Side-chain requirements of a nanobody against CopZ

A loop proline is the most distinctive residue of this site on CopZ, a copper chaperone from Actinomycetota. Around it lie small hydrophobic residues and several acidic ones, contributed by loops and helices. All structures and effects described here come from computational prediction, and real binding may differ.

Target sequence: MARTELLVNGMTCSHCEHAVRAEILTLDGVTGVTVDSTSGEVSVEHEMPLAAEALSAAVEEAGYEVRSSAAARDA

Starting nanobody sequence: QVQLVESGGSLVQPGGSLRLSCAASGRTFSLDMMGWFRQAPGKEREFVAAIDVGSGRINYADSAKGRFTLSRDNTKNTVYLQMNSLKPDDTAVYYCAAALLERSGNKYTYRWYWGQGTQVTVSS

The predicted pose of the binder on its target:
């Protein structure tokens, strides 16, 4: 069980949360998703590794964008 | 479809080293994630190591850190697991696993594929 944190741009209300959660839940290995549309923070619980491109694809399908400069990750 | 073929599993003595290989093949050779899991008798399958092919980020399970090194041959869709300082607790069937993000028309899927496994036994 692992948890991945990401920031998502473009969410403006709680309706956006359902769309983002629904798309991320389609990714194989995801077991839970928490979305905070106010902060743009998304937390994904998963039991299989998640490729960054897969997360981007799910967020883009919901109509939003993963923060590409992700300087907040400072990884 | 993606097919994964593991090789390199063997019997080794404690303290020894072993290198596992996994070659991926299929209609497309562009994978998004490749890595290794293992399952010892009577235990649950556990994550060992994986690489995010797009970013190059490698993650290791705590049990593998410092002893195992994951690497990838960029030209062949092949990953290797170099295992050093092997202990009896490392005895398991090692499975190669890979994930592919497929885009077709107006939809996408993210799915994991598994190899058949290769046996590693660490025993004196």
């Amino acid at each position: 069980m692992a948890r991945t944190e990401l920031l998502v741009n473009g969410m403006t209300c709680s309706h956006c949360e359902h769309a983002v959660r629904a798309e991320i839940l389609t990714l194989d290995g995801v077991t839970g998703v928490t979305v905070d549309s106010t902060s743009g923070e998304v937390s994904v619980e998963h039991e299989m590794p998640l490729a960054a491109e897969a997360l981007s694809a799910a967020v883009e399908e919901a109509g939003y964008e993963v923060r590409s400069s992700a300087a907040a990750r400072d990884a | 479809q993606v097919q994964l073929v593991e090789s390199g599993g063997s019997l080794v003595q404690p303290g020894g080293s072993l290198r596992l290989s996994c070659a991926a093949s299929g209609r497309t050779f562009s994978l998004d994630m490749m890595g290794w899991f293992r399952q010892a008798p009577g235990k649950e399958r556990e994550f060992v190591a994986a690489i995010d092919v797009g970013s190059g980020r490698i993650n290791y399970a705590d049990s593998a850190k410092g002893r195992f090194t994951l690497s990838r041959d960029n030209t062949k869709n092949t990953v290797y697991l170099q295992m050093n300082s092997l202990k009896p607790d490392d005895t398991a069937v090692y499975y190669c696993a890979a994930a592919l993000l497929e885009r077709s028309g107006n939809k996408y899927t993210y799915r994991w594929y598994w190899g058949q496994g290769t046996q590693v036994t660490v025993s004196s």

Residues are numbered sequentially along each chain, not by an antibody convention. Initially, the nanobody's M33, F37, F47, A50 and W112 surround the target's P49, while its CDR3 loop extends across the neighbouring helices. Each round makes one or more swaps in the parent sequence, the best nanobody so far, and is judged against it.

1. The first round combines D52→L/Y110→L/W112→V. In CDR2, D52 hydrogen-bonds to the backbone of target A52. In CDR3, Y110 lies against target L27, L50, A51 and A54, and W112 covers target D28, M48 and P49; both also form hydrogen bonds. Predicted affinity decreases sharply, and no reliable pose emerges. Smaller aliphatic groups probably cannot replace the rings and polar contacts, though no single swap can be blamed.

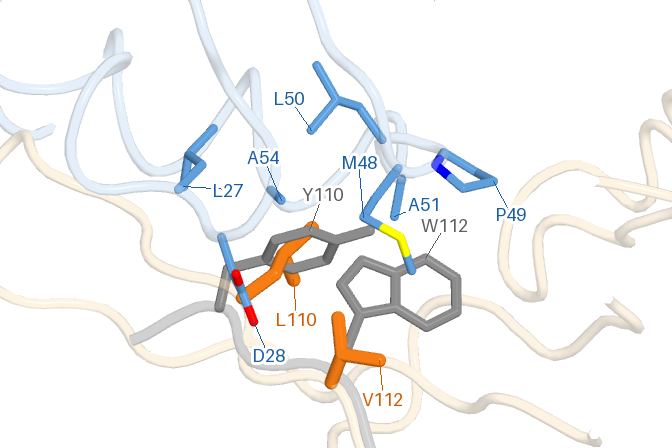
Y110→L/W112→V overlaid on the parent pose near target L27, D28 and P49, with old side chains gray, new ones orange and target residues blue. The close-ups each come from a single predicted structure, whose polar contacts are dashed; the text follows the consensus of the predictions, so the two can differ.

2. R103→E/S104→D/N106→T alters CDR3, where R103 grazes target A57, S104 has no lasting contact and N106 brushes target E61. The modelled interaction gets much weaker, leaving the binder's placement uncertain. Added negative charge may be unwelcome near the target's E53 and E61.

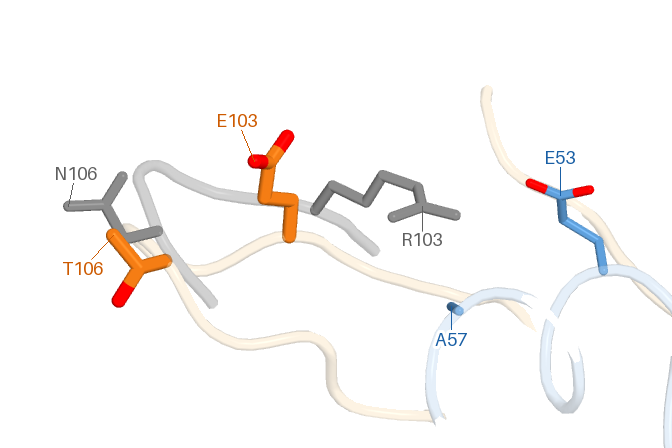
R103→E/N106→T overlaid on the parent pose, with target E53 and A57.

3. Y110→R replaces the tyrosine that sits among target L27, L50, A51 and A54 and hydrogen-bonds to the backbone of target D28, P49 and A51. This is predicted to weaken binding greatly, with no dependable pose. A flexible, charged side chain presumably fits poorly into this nonpolar hollow.

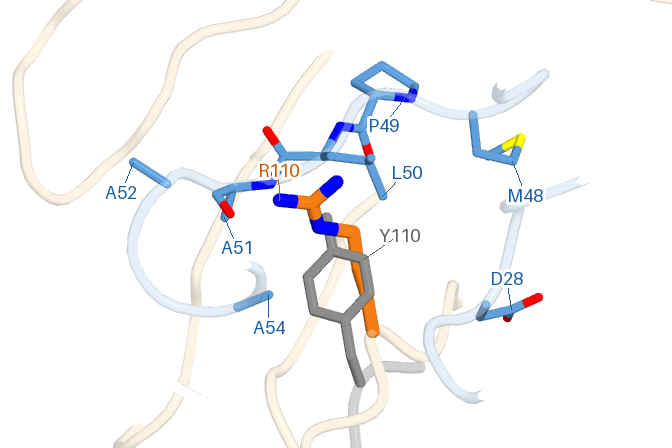
Y110→R overlaid on the parent pose, with target P49, L50, A51 and A54.

4. A50→S adds a hydroxyl to a CDR2 methyl group that rests against target P49. Predicted affinity falls steeply, and the complex loses its defined arrangement. The proline ring offers no hydrogen-bonding partner, so burying even a small polar group against it is probably costly.

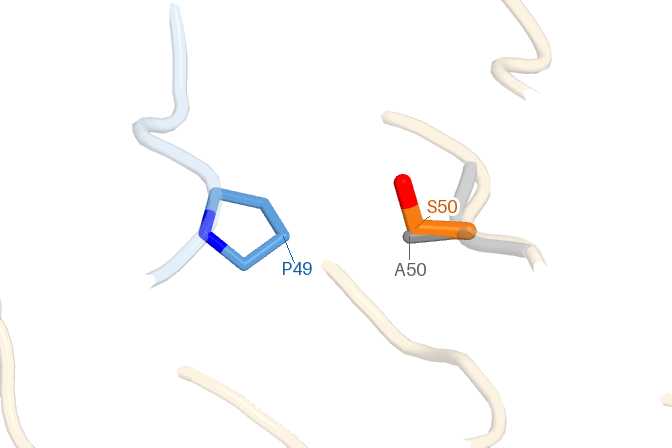
A50→S overlaid on the parent pose beside target P49.

5. Y110→N puts a short amide in place of the ring lying against target L27 and L50. The modelled interaction becomes far weaker and the pose is unresolved. Asparagine can form hydrogen bonds, but likely lacks both the reach and the nonpolar surface of tyrosine.

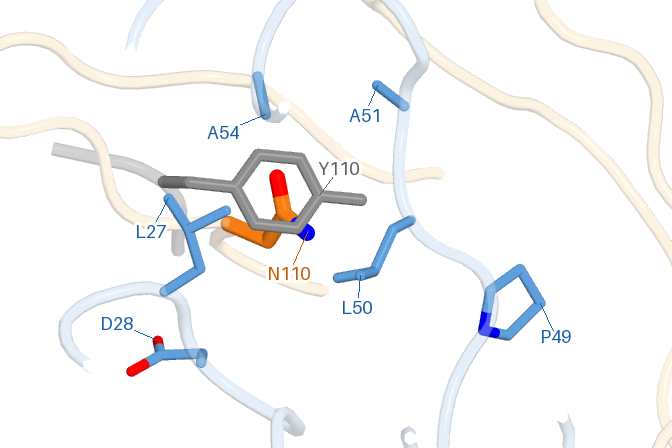
Y110→N with target L27, P49, L50 and A54.

6. D52→S/R103→G/W112→S shortens the residues that bond to target A52, graze target A57 and cover target M48 and P49, respectively. Binding is predicted to weaken severely, without a trustworthy pose. Loss of the large indole is a plausible cause, although the companion swaps may contribute.

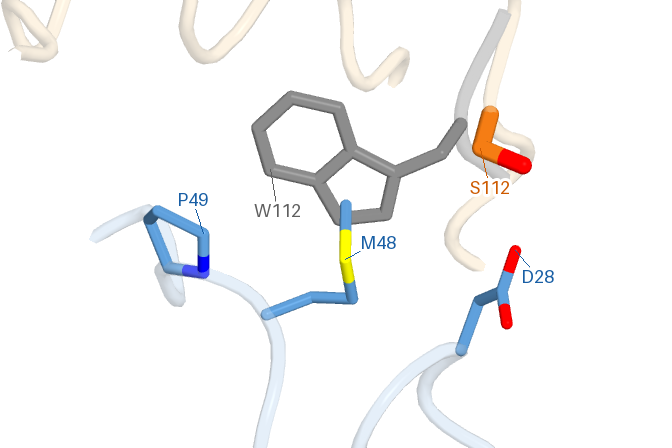
W112→S overlaid on the parent pose, with target D28, M48 and P49.

7. R111→H changes a CDR3 arginine that only skims target D28. Predicted affinity decreases. The histidine keeps no stable contact, the pose shifts, and the binder's Y108 loses its hydrogen bonds to target E23 and T26. Arginine may help position the loop, perhaps through attraction to the aspartate.

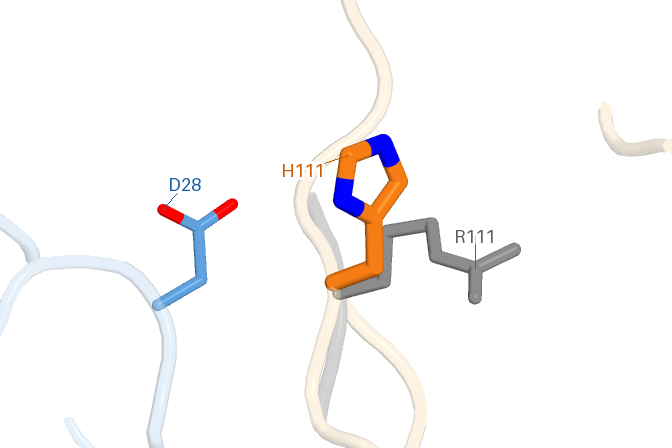
R111→H beside target D28.

8. In D52→N/R103→T/Y108→L, D52 is the partner of target A52 and R103 lies at the edge of target A57. Y108 hydrogen-bonds to target E23 and T26 while resting on target A57, A58 and E61. The modelled interaction weakens drastically, with no settled placement. Leucine lacks the tyrosine hydroxyl, which may matter, but its effect is not isolated.

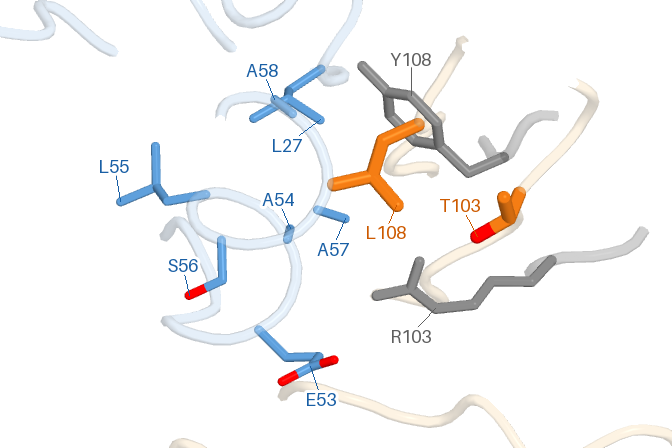
Y108→L/R103→T overlaid on the parent pose, with target L27, A54, A57 and A58.

9. Y108→L/Y110→W/W112→F changes the CDR3 aromatics that stretch from target E23 and E61, past L27, to P49. Predicted affinity is about the same, and the parent sequence stays. The pose, however, is different: W110 meets target E17, R21 and V33, and F112 lies against target I24, L25 and V30 through V33. Backbone hydrogen bonds join L108, W110 and F112 to target V35, V33 and T31, suggesting strand-like pairing. This result therefore does not show that the original site accepts these swaps.

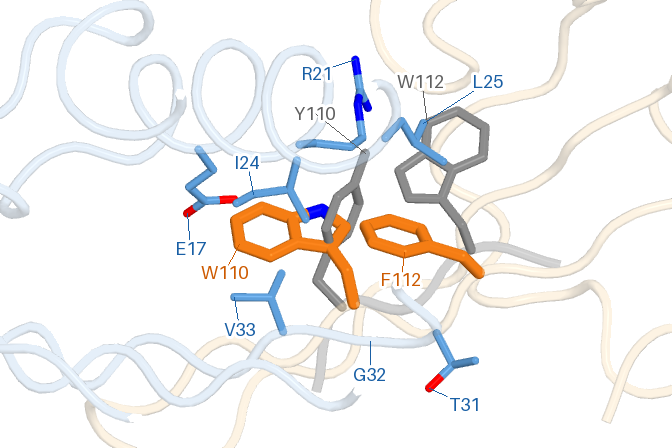
Y110→W/W112→F with the old binder overlaid on the new pose, near target R21, I24, L25 and V33.

10. N106→T, now alone, replaces the asparagine that brushes target E61. The modelled interaction is essentially unchanged, and the swap is not kept. Threonine makes the same marginal contact, which suggests that the loss in round 2 came mainly from one or both acidic swaps.

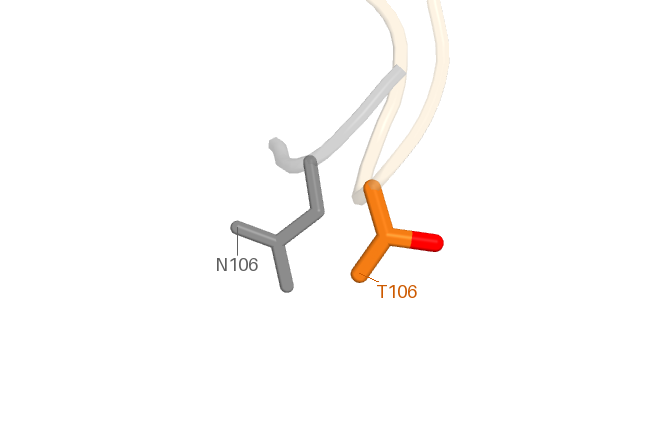
N106→T, with no target residue close enough to draw.

11. L101→F/N106→H/Y110→G involves a CDR3 leucine resting on target E53, A54 and A57, the asparagine near target E61, and the tyrosine against target L27 and L50. A large drop in affinity is predicted, and no clear pose remains. Glycine would empty the hollow and loosen the loop, possibly masking any effect of the other swaps.

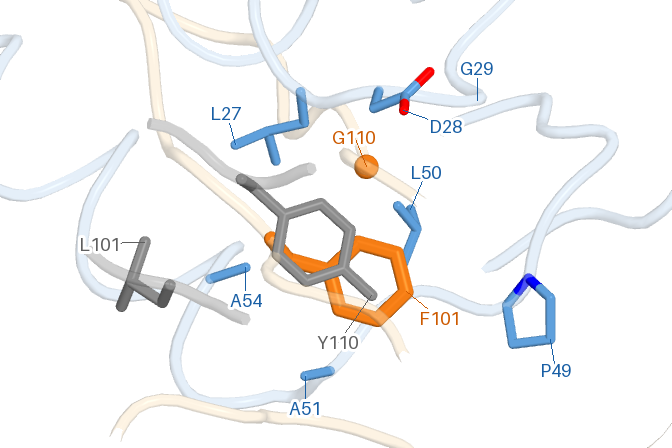
Y110→G/L101→F overlaid on the parent pose, with target L27, L50, A51 and A54.

12. S55→T/N106→S/K107→R makes conservative changes in CDR2 and CDR3. S55 and K107 have no persistent target contact, and N106 just reaches target E61. The combination is predicted to strengthen binding and becomes the parent sequence. T55 now grazes target A52, S106 still brushes target E61, and R107 remains out of steady contact. These faint contacts neither explain the gain nor single out a swap.

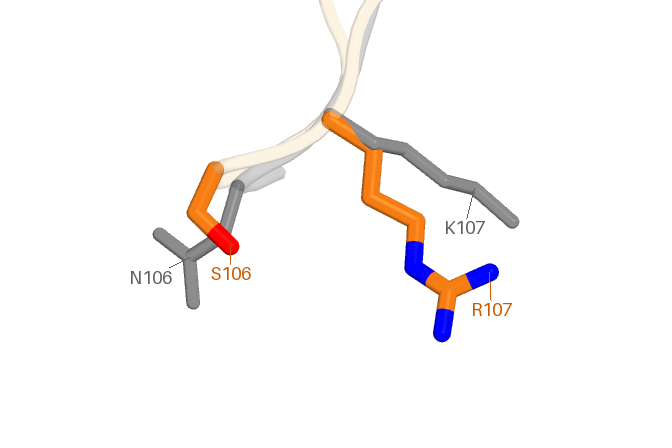
N106→S/K107→R, with no target residue within drawing range.

13. Y110→A trims the ring among target L27, L50, A51 and A54 to a methyl group. Predicted affinity decreases greatly, and the binder finds no convincing placement. Alanine is nonpolar and retains the backbone groups that could bond to target D28, so the tyrosine side chain itself appears necessary.

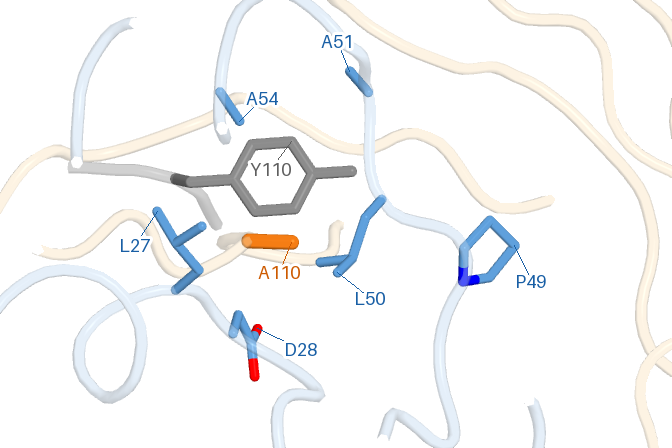
Y110→A overlaid on the parent pose, with target L27, D28, L50 and A54.

14. D32→A removes a CDR1 carboxylate that lightly touches target A51 and E53. The modelled interaction gets much stronger, and the swap joins those from round 12 in the parent sequence. The alanine only grazes target A51 and no longer reaches E53. With no new contact at this position, the likely explanation is relief of repulsion between like charges.

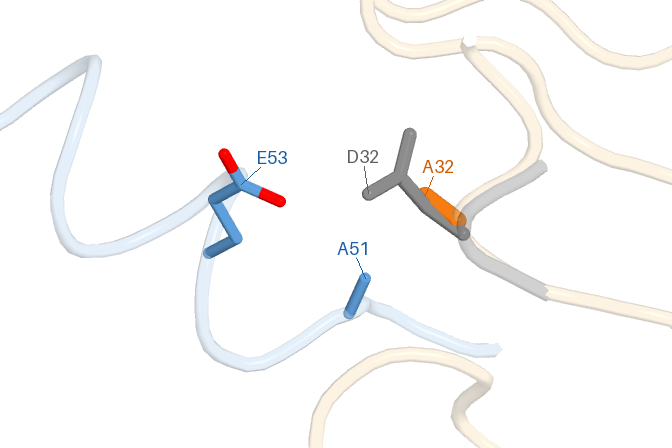
D32→A beside target A51 and E53.

15. Y110→E/R111→D/W112→Q rewrites the CDR3 segment that runs along target L27 and D28 and covers target M48 and P49. It is predicted to weaken binding drastically, and no credible pose is found. Losing both rings while placing acids beside the target's aspartate probably harms packing and electrostatics together.

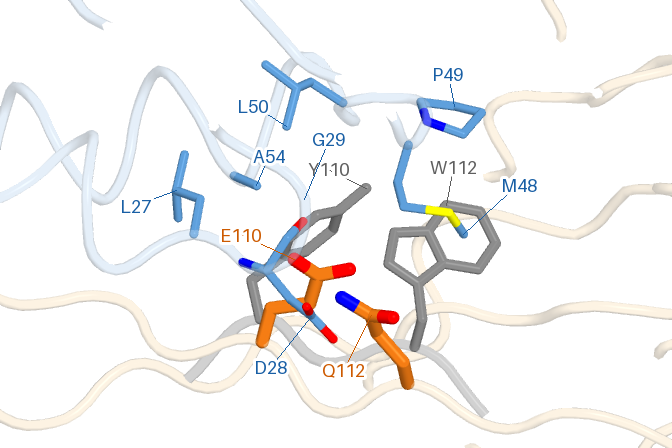
Y110→E/W112→Q overlaid on the parent pose, with target L27, D28, M48 and P49.

16. D52→A/Y108→W/R111→I replaces the aspartate contacting target A51 and A52, the tyrosine bonded to target E23 and T26, and the arginine near target D28. Predicted affinity falls a long way, leaving the pose undetermined. Each swap removes a polar group that may help orient the binder, but their contributions cannot be separated.

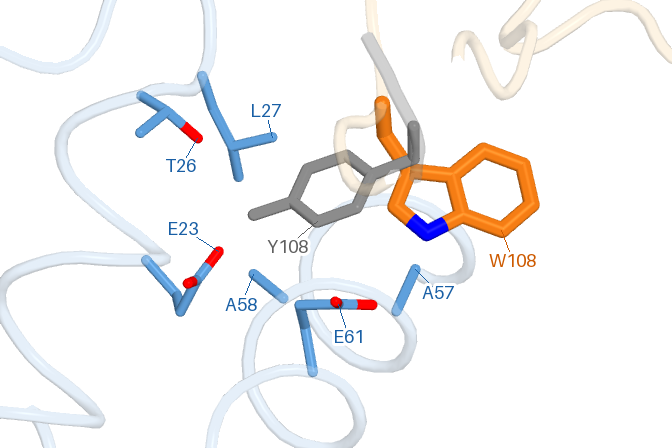
Y108→W with target E23, T26, A57 and E61.

17. R57→A shortens a CDR2 arginine that has no regular contact with CopZ. Predicted affinity stays roughly level, so the parent sequence keeps its arginine. Alanine makes no steady contact either, consistent with a position outside the working interface.

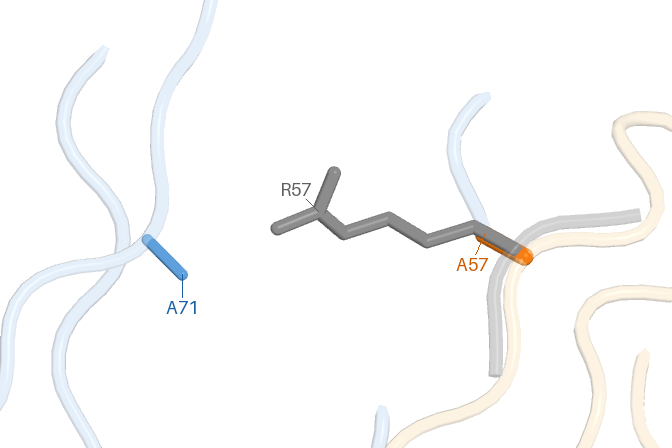
R57→A with target A71.

18. L101→R/Y110→V/W112→F alters the leucine on target E53 and A54, the tyrosine against target L27 and L50, and the tryptophan over target P49. The modelled interaction gets far weaker, with no reliable arrangement. Any attraction between arginine and target E53 apparently fails to offset the lost packing.

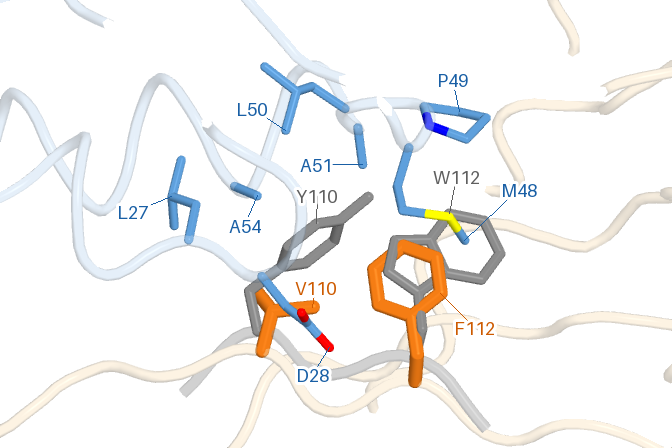
Y110→V/W112→F overlaid on the parent pose, with target L27, M48, P49 and L50.

19. Y110→R is repeated in the current parent sequence, where the tyrosine still occupies the hollow beside target L27 and L50. Binding is again predicted to weaken greatly, and the pose is uncertain. The swaps carried forward evidently do not compensate for a charged group replacing this ring.

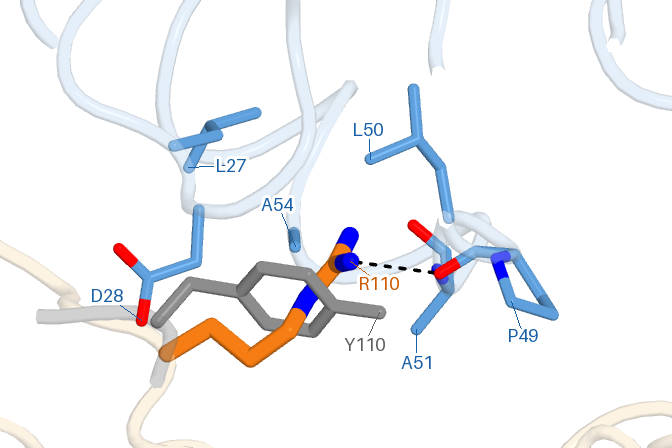
Y110→R with target L27, D28, L50 and A54.

The best design is that of round 14, carrying D32→A/S55→T/N106→S/K107→R. Its modelled interface is confident, and its predicted affinity is far higher than that of the starting nanobody.

Final nanobody sequence: QVQLVESGGSLVQPGGSLRLSCAASGRTFSLAMMGWFRQAPGKEREFVAAIDVGTGRINYADSAKGRFTLSRDNTKNTVYLQMNSLKPDDTAVYYCAAALLERSGSRYTYRWYWGQGTQVTVSS

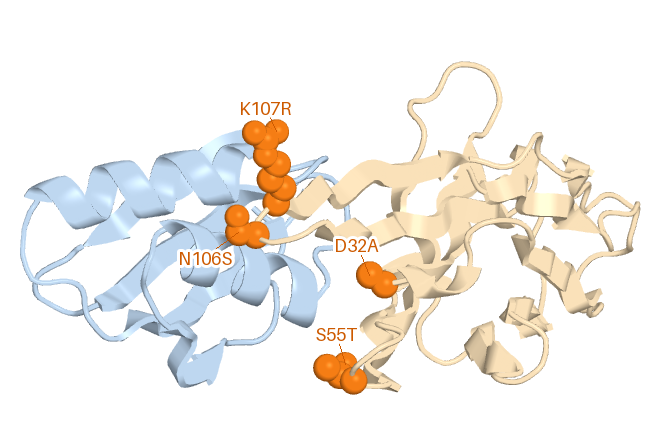
The final complex, with the target pale blue, the binder pale orange and side chains that differ from the start as orange spheres.

The predictions favor a binder that encloses the target's M48 and P49 in nonpolar side chains. Here these are M33, F37, F47, A50, W112 and W114, and alanine is strongly preferred to serine at binder position 50. Tyrosine at 110 is the best-supported requirement, filling the hollow formed by target L27, L50, A51 and A54 while bonding to the adjacent backbone. Y108 links to target E23 and T26, D52 to the backbone of target A52, and L101 covers target E53 and A54. These three and W112 change only in combinations, so their individual importance is less certain.

At the rim, the predictions favor a small neutral residue at binder position 32 and arginine over histidine at 111, while positions 57 and 106 tolerate the swaps tried. They argue against polar groups facing the target's proline, against small or charged replacements for the central tyrosine, and against acidic side chains near target E53 and probably near target D28 and E61.